Target, protein GrpE from Geodermatophilaceae: MSEHNSDTEFEAPAAAAEPMDEVDRQLAERLEDLQRITAEYANYRRRVERDRVLVVDQAAERFAGQLFPIVDDIERARDHGDLTGAFKVVADRVLGLLDGLGVATFGTAGDPFDPALHEAVLHDTSPDVSVPTASTVLRPGFRRGDRVLRTAMVGVTDPESPAPAPAGAADVIDGDVIDGEVIDDPAQPEGSTAGPTAG

Starting minibinder, 82 residues: QRYDAARRALRPILREARKIKSDDDIRRYLYSKGIRYVKDSSYGNYYALKAGNFVILLRVPPGNLRSLVRKLRRILEVLERQ

Here is the predicted structure of the unmutated complex.
Amino acid sequence: MSEHNSDTEFEAPAAAAEPMDEVDRQLAERLEDLQRITAEYANYRRRVERDRVLVVDQAAERFAGQLFPIVDDIERARDHGDLTGAFKVVADRVLGLLDGLGVATFGTAGDPFDPALHEAVLHDTSPDVSVPTASTVLRPGFRRGDRVLRTAMVGVTDPESPAPAPAGAADVIDGDVIDGEVIDDPAQPEGSTAGPTAG
Amino acid sequence: QRYDAARRALRPILREARKIKSDDDIRRYLYSKGIRYVKDSSYGNYYALKAGNFVILLRVPPGNLRSLVRKLRRILEVLERQ
Repeated sequence: MSEHNSDTEFEAPAAAAEPMDEVDRQLAERLEDLQRITAEYANYRRRVERDRVLVVDQAAERFAGQLFPIVDDIERARDHGDLTGAFKVVADRVLGLLDGLGVATFGTAGDPFDPALHEAVLHDTSPDVSVPTASTVLRPGFRRGDRVLRTAMVGVTDPESPAPAPAGAADVIDGDVIDGEVIDDPAQPEGSTAGPTAG
Repeated sequence: QRYDAARRALRPILREARKIKSDDDIRRYLYSKGIRYVKDSSYGNYYALKAGNFVILLRVPPGNLRSLVRKLRRILEVLERQ
């Protein structure tokens, strides 16, 4: 009936020489192995799912890209009054496919110019703008969330500067339309025509 | 029409550029038509061409003449639809 308070006194021998016996050390190592393998498996599963989502998104965006010229033709038909009858039904279904893929158009005349969204292909100046402005939208852009799938093709209008760049001497093309420096094309051969000859 | 002068300027340029095989000859031809390479603090580097009341901006790598001609053709196609 008397019970020895038995071996809570491990501390004396363990403190002297052995921080952990072999069974405890092996247990600790197996627990570390389990933790490592579990983390590696979780990382693998996350990578596989991320890759699957990426593949699906890329396929959707590639398909949407094939529709962009068709959407351009639909918009042209609408502008000409030809988007009627059975053709309108088909066109609306095509536009609905893009909407279902999360693809939105963008490009509104009057928006500030943004090189991430707009491809400037025409340039003029006006005193009526205070910042570079996408004043004309020649062709809309498409995006899916934050991803631009096609930039909007725009005419950009720069502010007509009351004071030119320093020295007022930025090079221009055929007058005062562009405030930039004309430089040698790195690929242009020197003397693509011989200089003036006695002639 | 607003883009008539630009279309009139581009059509003959692209018609003749299609006939030229050498990249150096294409570059020489386009420069003879007024194309310039511009360094612009606002828009970066681009090829510029005056066409009517507009300057056409062609943001392509310098020396990449296939991209330059291809982009000019794309712009004309868009202008023809206007």

The site has two main parts. Binder strand 3 pairs with the GrpE strand at V121 and H123, while binder helix 3 covers target V121, L138 and M153, close to target R76 and R139. Binder strand 1 pairs with GrpE's acidic C-terminal tail at E181 and I183. All structures here are modeled, and every binding effect is a prediction, not a measurement.

## Mutant 1: Y47N

Binder Y47, in strand 2, lies against target D185 and hydrogen-bonds to it. Following Y47N, GrpE is predicted to be bound about as well as by the starting design, which remains the running best. N47 finds no stable partner, and binder Y31 also loses its hydrogen bond to target D185, suggesting that these bonds contribute little.

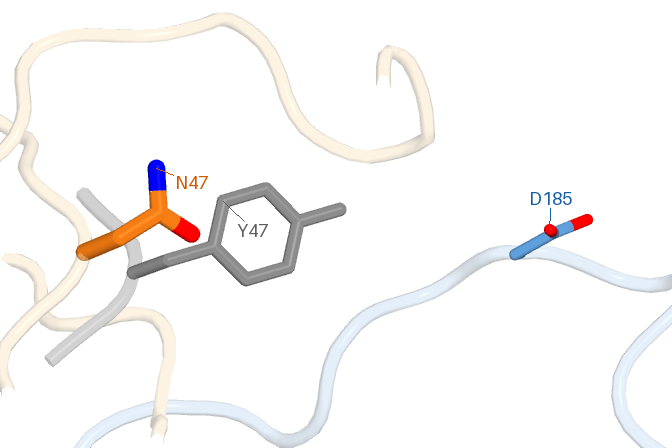
Y47N beside target D185, with the old side chain in gray, the new in orange and the target residue in blue. In every panel, a dashed line is a polar contact in that particular model; the text follows the consensus of the predictions, so the two can differ.

## Mutant 2: L57F

Here L57F is examined, at a strand 3 leucine that touches target A120 and H123 and pairs with the V121 backbone. Modeled binding is essentially unaffected, and leucine stays. Phenylalanine preserves these contacts and adds packing against target V121, so the site apparently accepts a larger hydrophobe without rewarding it.

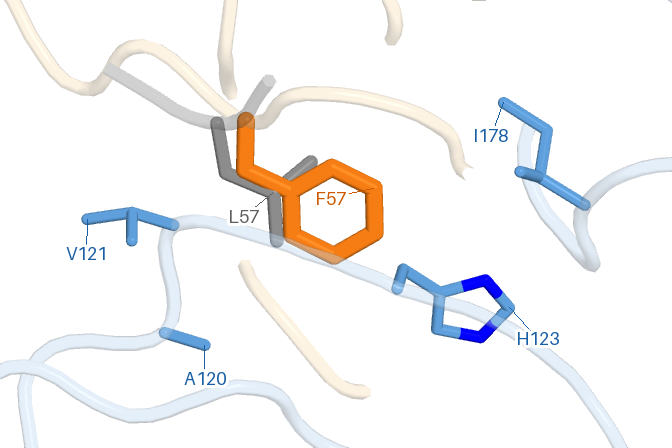
L57F with target A120, V121, H123 and I178.

## Mutant 3: Y43R, F54L

Binder Y43, in strand 2, nestles among target F113, H123, V156 and D158, hydrogen-bonding to the last; F54, in strand 3, covers target L122 and D124. With Y43R and F54L, the binder is expected to hold GrpE much like the running best, and neither is kept. In a shifted pose, R43 forms a salt bridge with target D158 and bonds to the V177 backbone, while L54 retains only target D124. Polar gains may offset the lost aromatic packing.

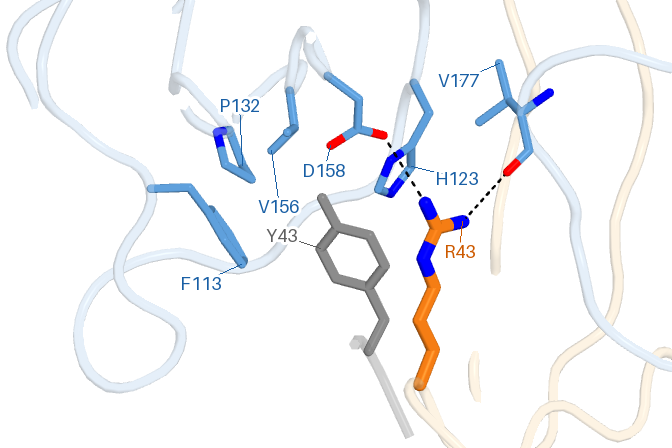
Y43R with target F113, H123, V156, D158 and V177.

## Mutant 4: R81Q

Binder R81, in helix 3, presses against target R76, another positive residue. Variant R81Q shows a predicted gain in affinity and becomes the running best. Glutamine keeps the packing and hydrogen-bonds to target R76. Replacing charge repulsion with a neutral hydrogen-bond acceptor probably explains the gain.

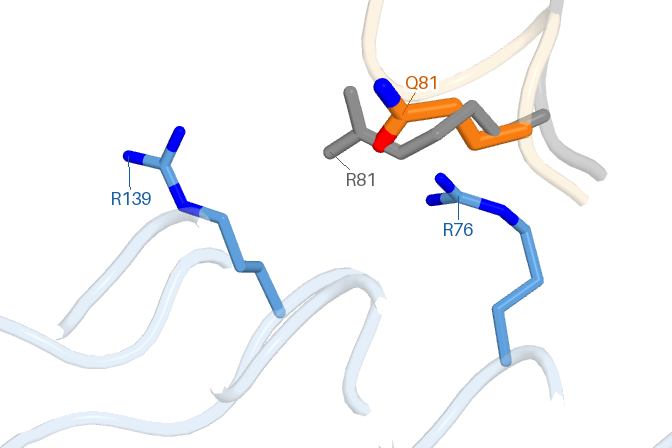
R81Q with target R76 and R139.

## Mutant 5: R2Q, K50F

Binder loop residue R2 grazes target D124 and T136, and K50, in strand 2, grazes target I173. In silico, the R2Q/K50F variant's affinity declines sharply relative to the running best, and it is discarded. Q2 skims target T136, and F50 settles against target D176 and I178. Farther along the tail, hydrogen bonds to target D185 and A187 disappear. Removing positive charge near this acidic segment may be costly, although neither substitution is isolated.

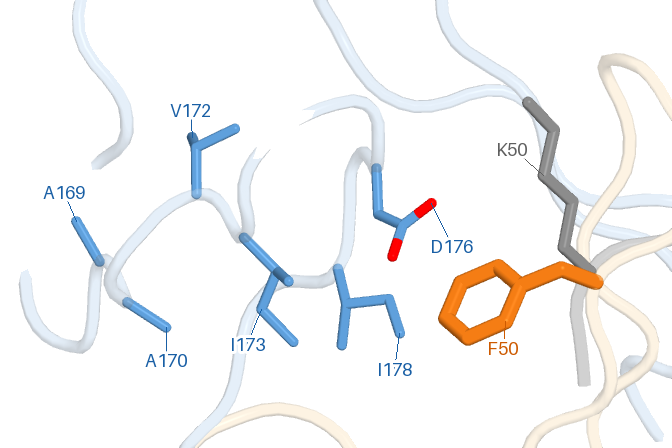
K50F with target residues including I173, D176 and I178.

## Mutant 6: D40R, S41D, V55T

Binder D40, in strand 1, touches target G180, and loop residue S41 has no stable partner. V55, in strand 3, pairs with target H123 and rests on I178. If D40R, S41D and V55T were made, binding would probably be compromised, so the running best stands. T55 keeps only the backbone pairing, and neither R40 nor D41 engages GrpE. The pose moves and binder Y37 loses its backbone bond to target I183, suggesting a loosened grip on the tail.

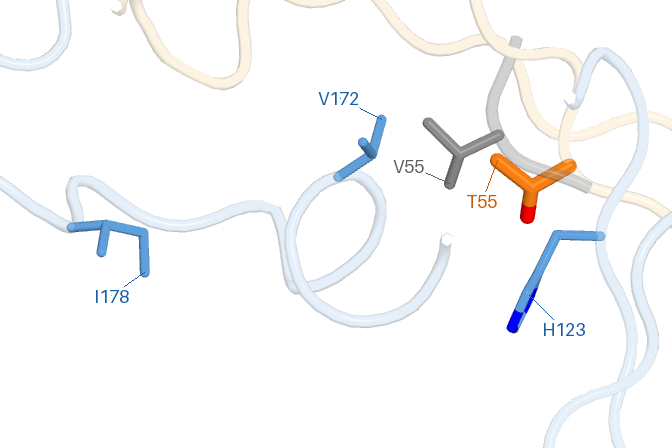
V55T with target H123, V172 and I178.

## Mutant 7: V55T, I56L

Binder V55 again starts against target H123 and I178, while its neighbor I56 only brushes target V121 and L122. Following V55T and I56L, GrpE is predicted to be bound better than by the running best, and both are carried forward. T55 adds a hydrogen bond to the target G175 backbone, and L56 packs against target L122. Binder R2 and Y3 also gain bonds to target D124 and T136, respectively. Since V55T appeared in the weaker mutant 6 too, the accompanying substitutions evidently matter.

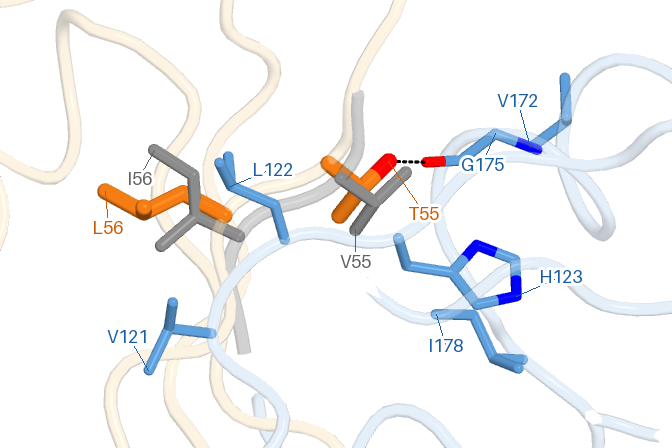
V55T and I56L with target V121, L122, H123, G175 and I178.

## Mutant 8: R28E, T55A

Here R28E and T55A are examined. Binder R28, in helix 2, scarcely reaches target G191, whereas T55 bonds to target H123 and G175. Computed binding is diminished, and the pair is dropped. A55 keeps the backbone pairing and touches target V177 and I178, but has no hydroxyl to offer G175. That loss, or extra negative charge near the acidic tail, could be responsible.

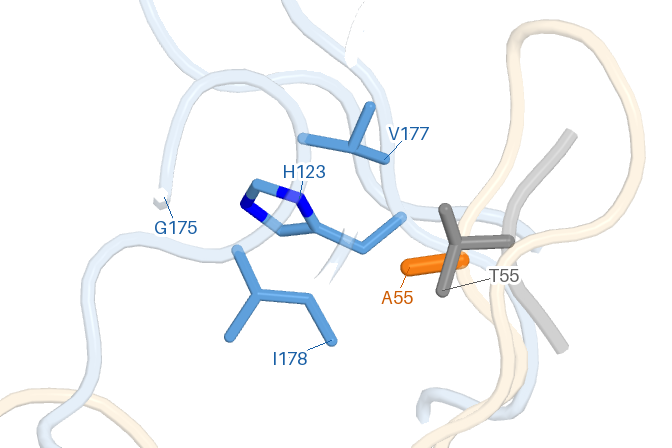
T55A with target H123, G175, V177 and I178.

## Mutant 9: R36G, D40L, T55F

In binder strand 1, R36 leans on target V182 and D40 lightly contacts target I178 to G180; T55 still bonds to target H123 and G175. With R36G, D40L and T55F, the binder is expected to hold GrpE more loosely, so none is retained. In an altered pose, G36 loses contact, L40 meets target I178, and F55 trades the G175 bond for packing against target I173, D176 and I178. The added hydrophobic contact seemingly fails to compensate, and glycine may also destabilize the strand.

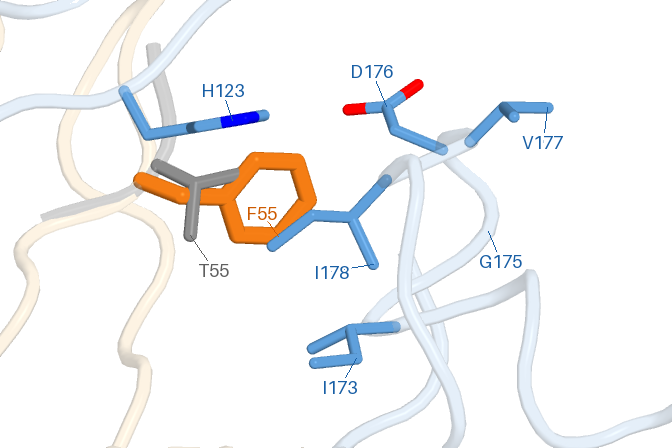
T55F with target H123, I173, G175, D176 and I178.

## Mutant 10: K39R, F54L, R74E

Binder K39, in strand 1, pairs with target E181 and touches I183. F54 covers target L122 and D124, and R74, in helix 3, faces the like charge of target R139. Variant K39R/F54L/R74E shows a predicted gain in affinity and becomes the running best. R39 adds a salt bridge to target E181, L54 preserves the existing contacts, and E74 forms a salt bridge with target R139 while touching M153. Better charge matching is the likely reason, though the individual contributions are unresolved.

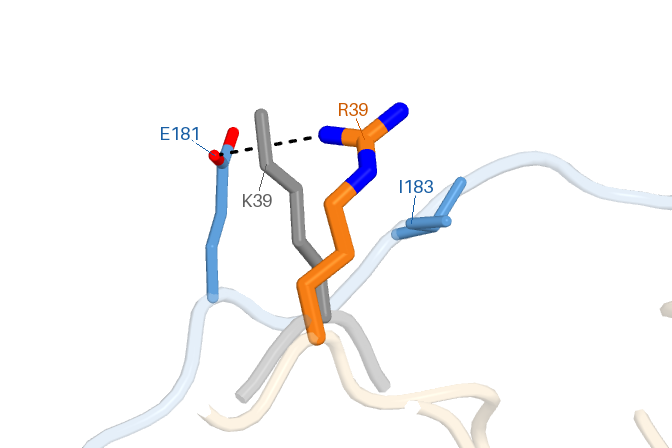
K39R with target E181 and I183.

## Mutant 11: R2S, V78W

Binder R2 now just reaches target T136, while V78, in helix 3, sits against target L138, R139 and M153. In silico, the R2S/V78W variant's affinity declines relative to the running best, which is retained. S2 makes no lasting contact, W78 keeps only target L138, and binder Y3 leaves target L122 and L138 as the pose changes. Tryptophan may be too bulky for the space that valine fills.

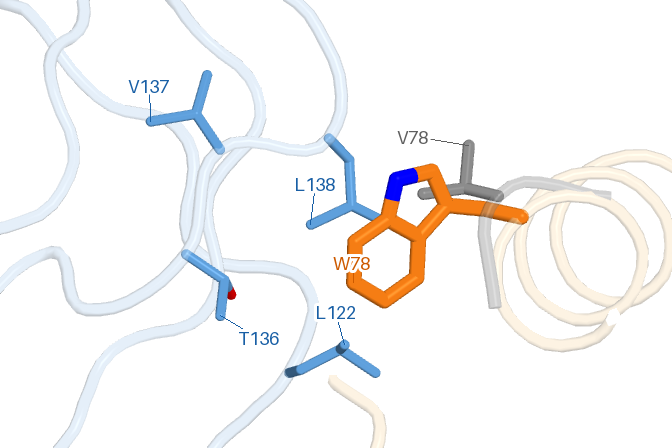
V78W with target L122, T136, V137 and L138, the old binder superimposed on the new pose.

## Mutant 12: Y3F, K50E, K71I

Binder loop residue Y3 rests on target L122 and L138, K50 has no persistent partner, and K71, in helix 3, forms a salt bridge with target E119. If Y3F, K50E and K71I were made, binding would probably be severely compromised, so they are set aside. F3 keeps its packing and adds target T136, but E50 and I71 remain unengaged and the binder shifts. The broken salt bridge and repulsion between E50 and the acidic tail are both plausible causes.

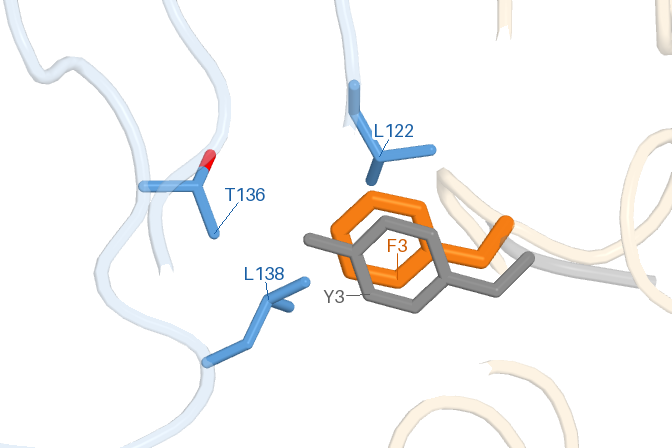
Y3F with target L122, T136 and L138.

## Mutant 13: K33R

Binder K33, in helix 2, makes no consistent contact with the target. Following K33R, GrpE is predicted to be bound about as well as by the running best, and lysine stays. Arginine likewise finds no partner and conserves the charge, which probably accounts for the result.

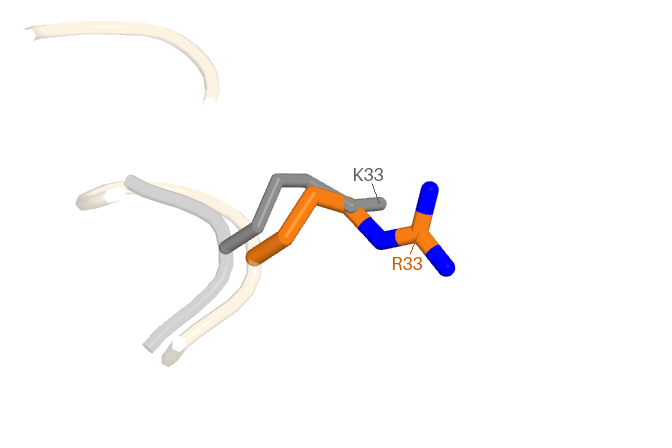
K33R, with no target residue near enough to be drawn.

## Mutant 14: A6V, D23A

Here A6V and D23A are examined. Binder A6, in helix 1, grazes target L122, and D23, in helix 2, lacks a stable target contact. Modeled binding is essentially unaffected, so neither is adopted. V6 still only grazes target L122 and A23 stays unengaged, suggesting that both positions are peripheral.

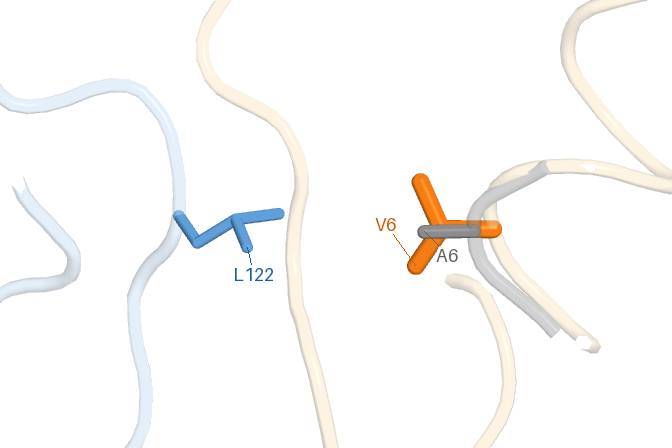
A6V with target L122, the old binder superimposed on the new pose.

## Mutant 15: Y31V, Y46L, I75V

Binder Y31 (helix 2), Y46 (strand 2) and I75 (helix 3) lie against target P186, I178 and V121, respectively. With Y31V, Y46L and I75V, the binder is expected to hold GrpE more loosely, and the running best is unchanged. V75 still reaches target V121, but V31 and L46 lose the tail. The pose shifts and backbone pairing with target E181 and I183 breaks, so the tyrosines may help hold the tail against strand 1.

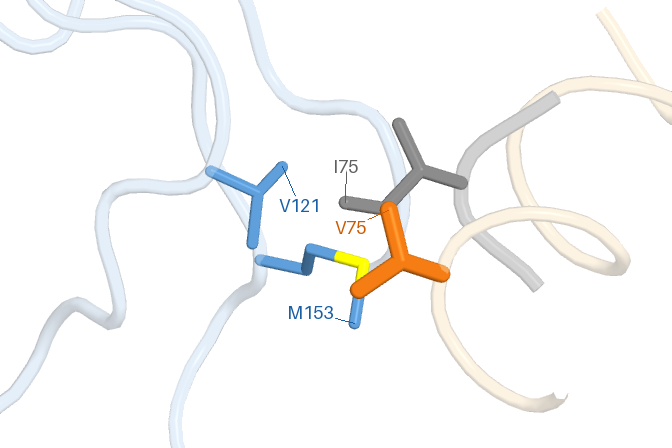
I75V with target V121 and M153.

## Final design

The overall best is mutant 10, which carries K39R, F54L, V55T, I56L, R74E and R81Q. It is predicted to bind far better than the starting design, with a confidently modeled interface.

Final sequence: QRYDAARRALRPILREARKIKSDDDIRRYLYSKGIRYVRDSSYGNYYALKAGNLTLLLRVPPGNLRSLVRKLREILEVLEQQ

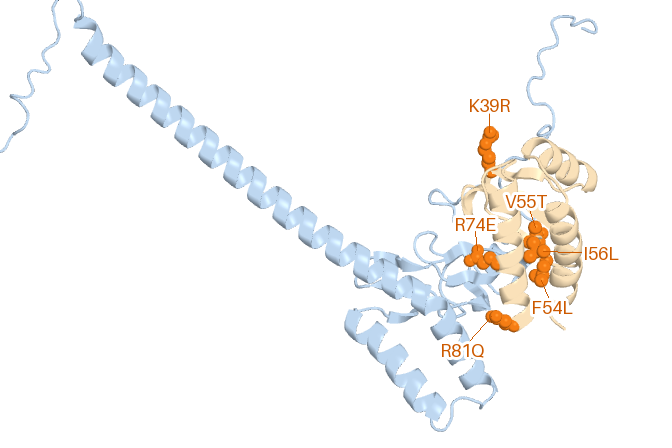
The final complex, with GrpE in pale blue, the binder in pale orange and side chains that differ from the start as orange spheres.

The predictions favor a binder that pairs backbones with both parts of the site: positions 55 and 57 with target H123 and V121, and positions 37 and 39 with target I183 and E181. Hydrophobic side chains support this pairing, with leucine or phenylalanine at binder positions 54 and 57 and a compact valine at 78. Binder T55 and L56 are favored together, and tyrosines at 31 and 46 appear to brace the tail.

Around this core, the predictions favor matched charge and polarity: neutral Q81 beside target R76, acidic E74 beside target R139, and basic R39 and K71 beside target E181 and E119. Of these, only Q81 is supported by an isolated substitution. Combined substitutions argue, less certainly, against great bulk at binder position 78, glycine at 36, alanine or phenylalanine at 55, and smaller residues at 31 and 46. Binder K50 is also worth keeping despite its sparse contacts, since both of the largest predicted losses involve replacing it.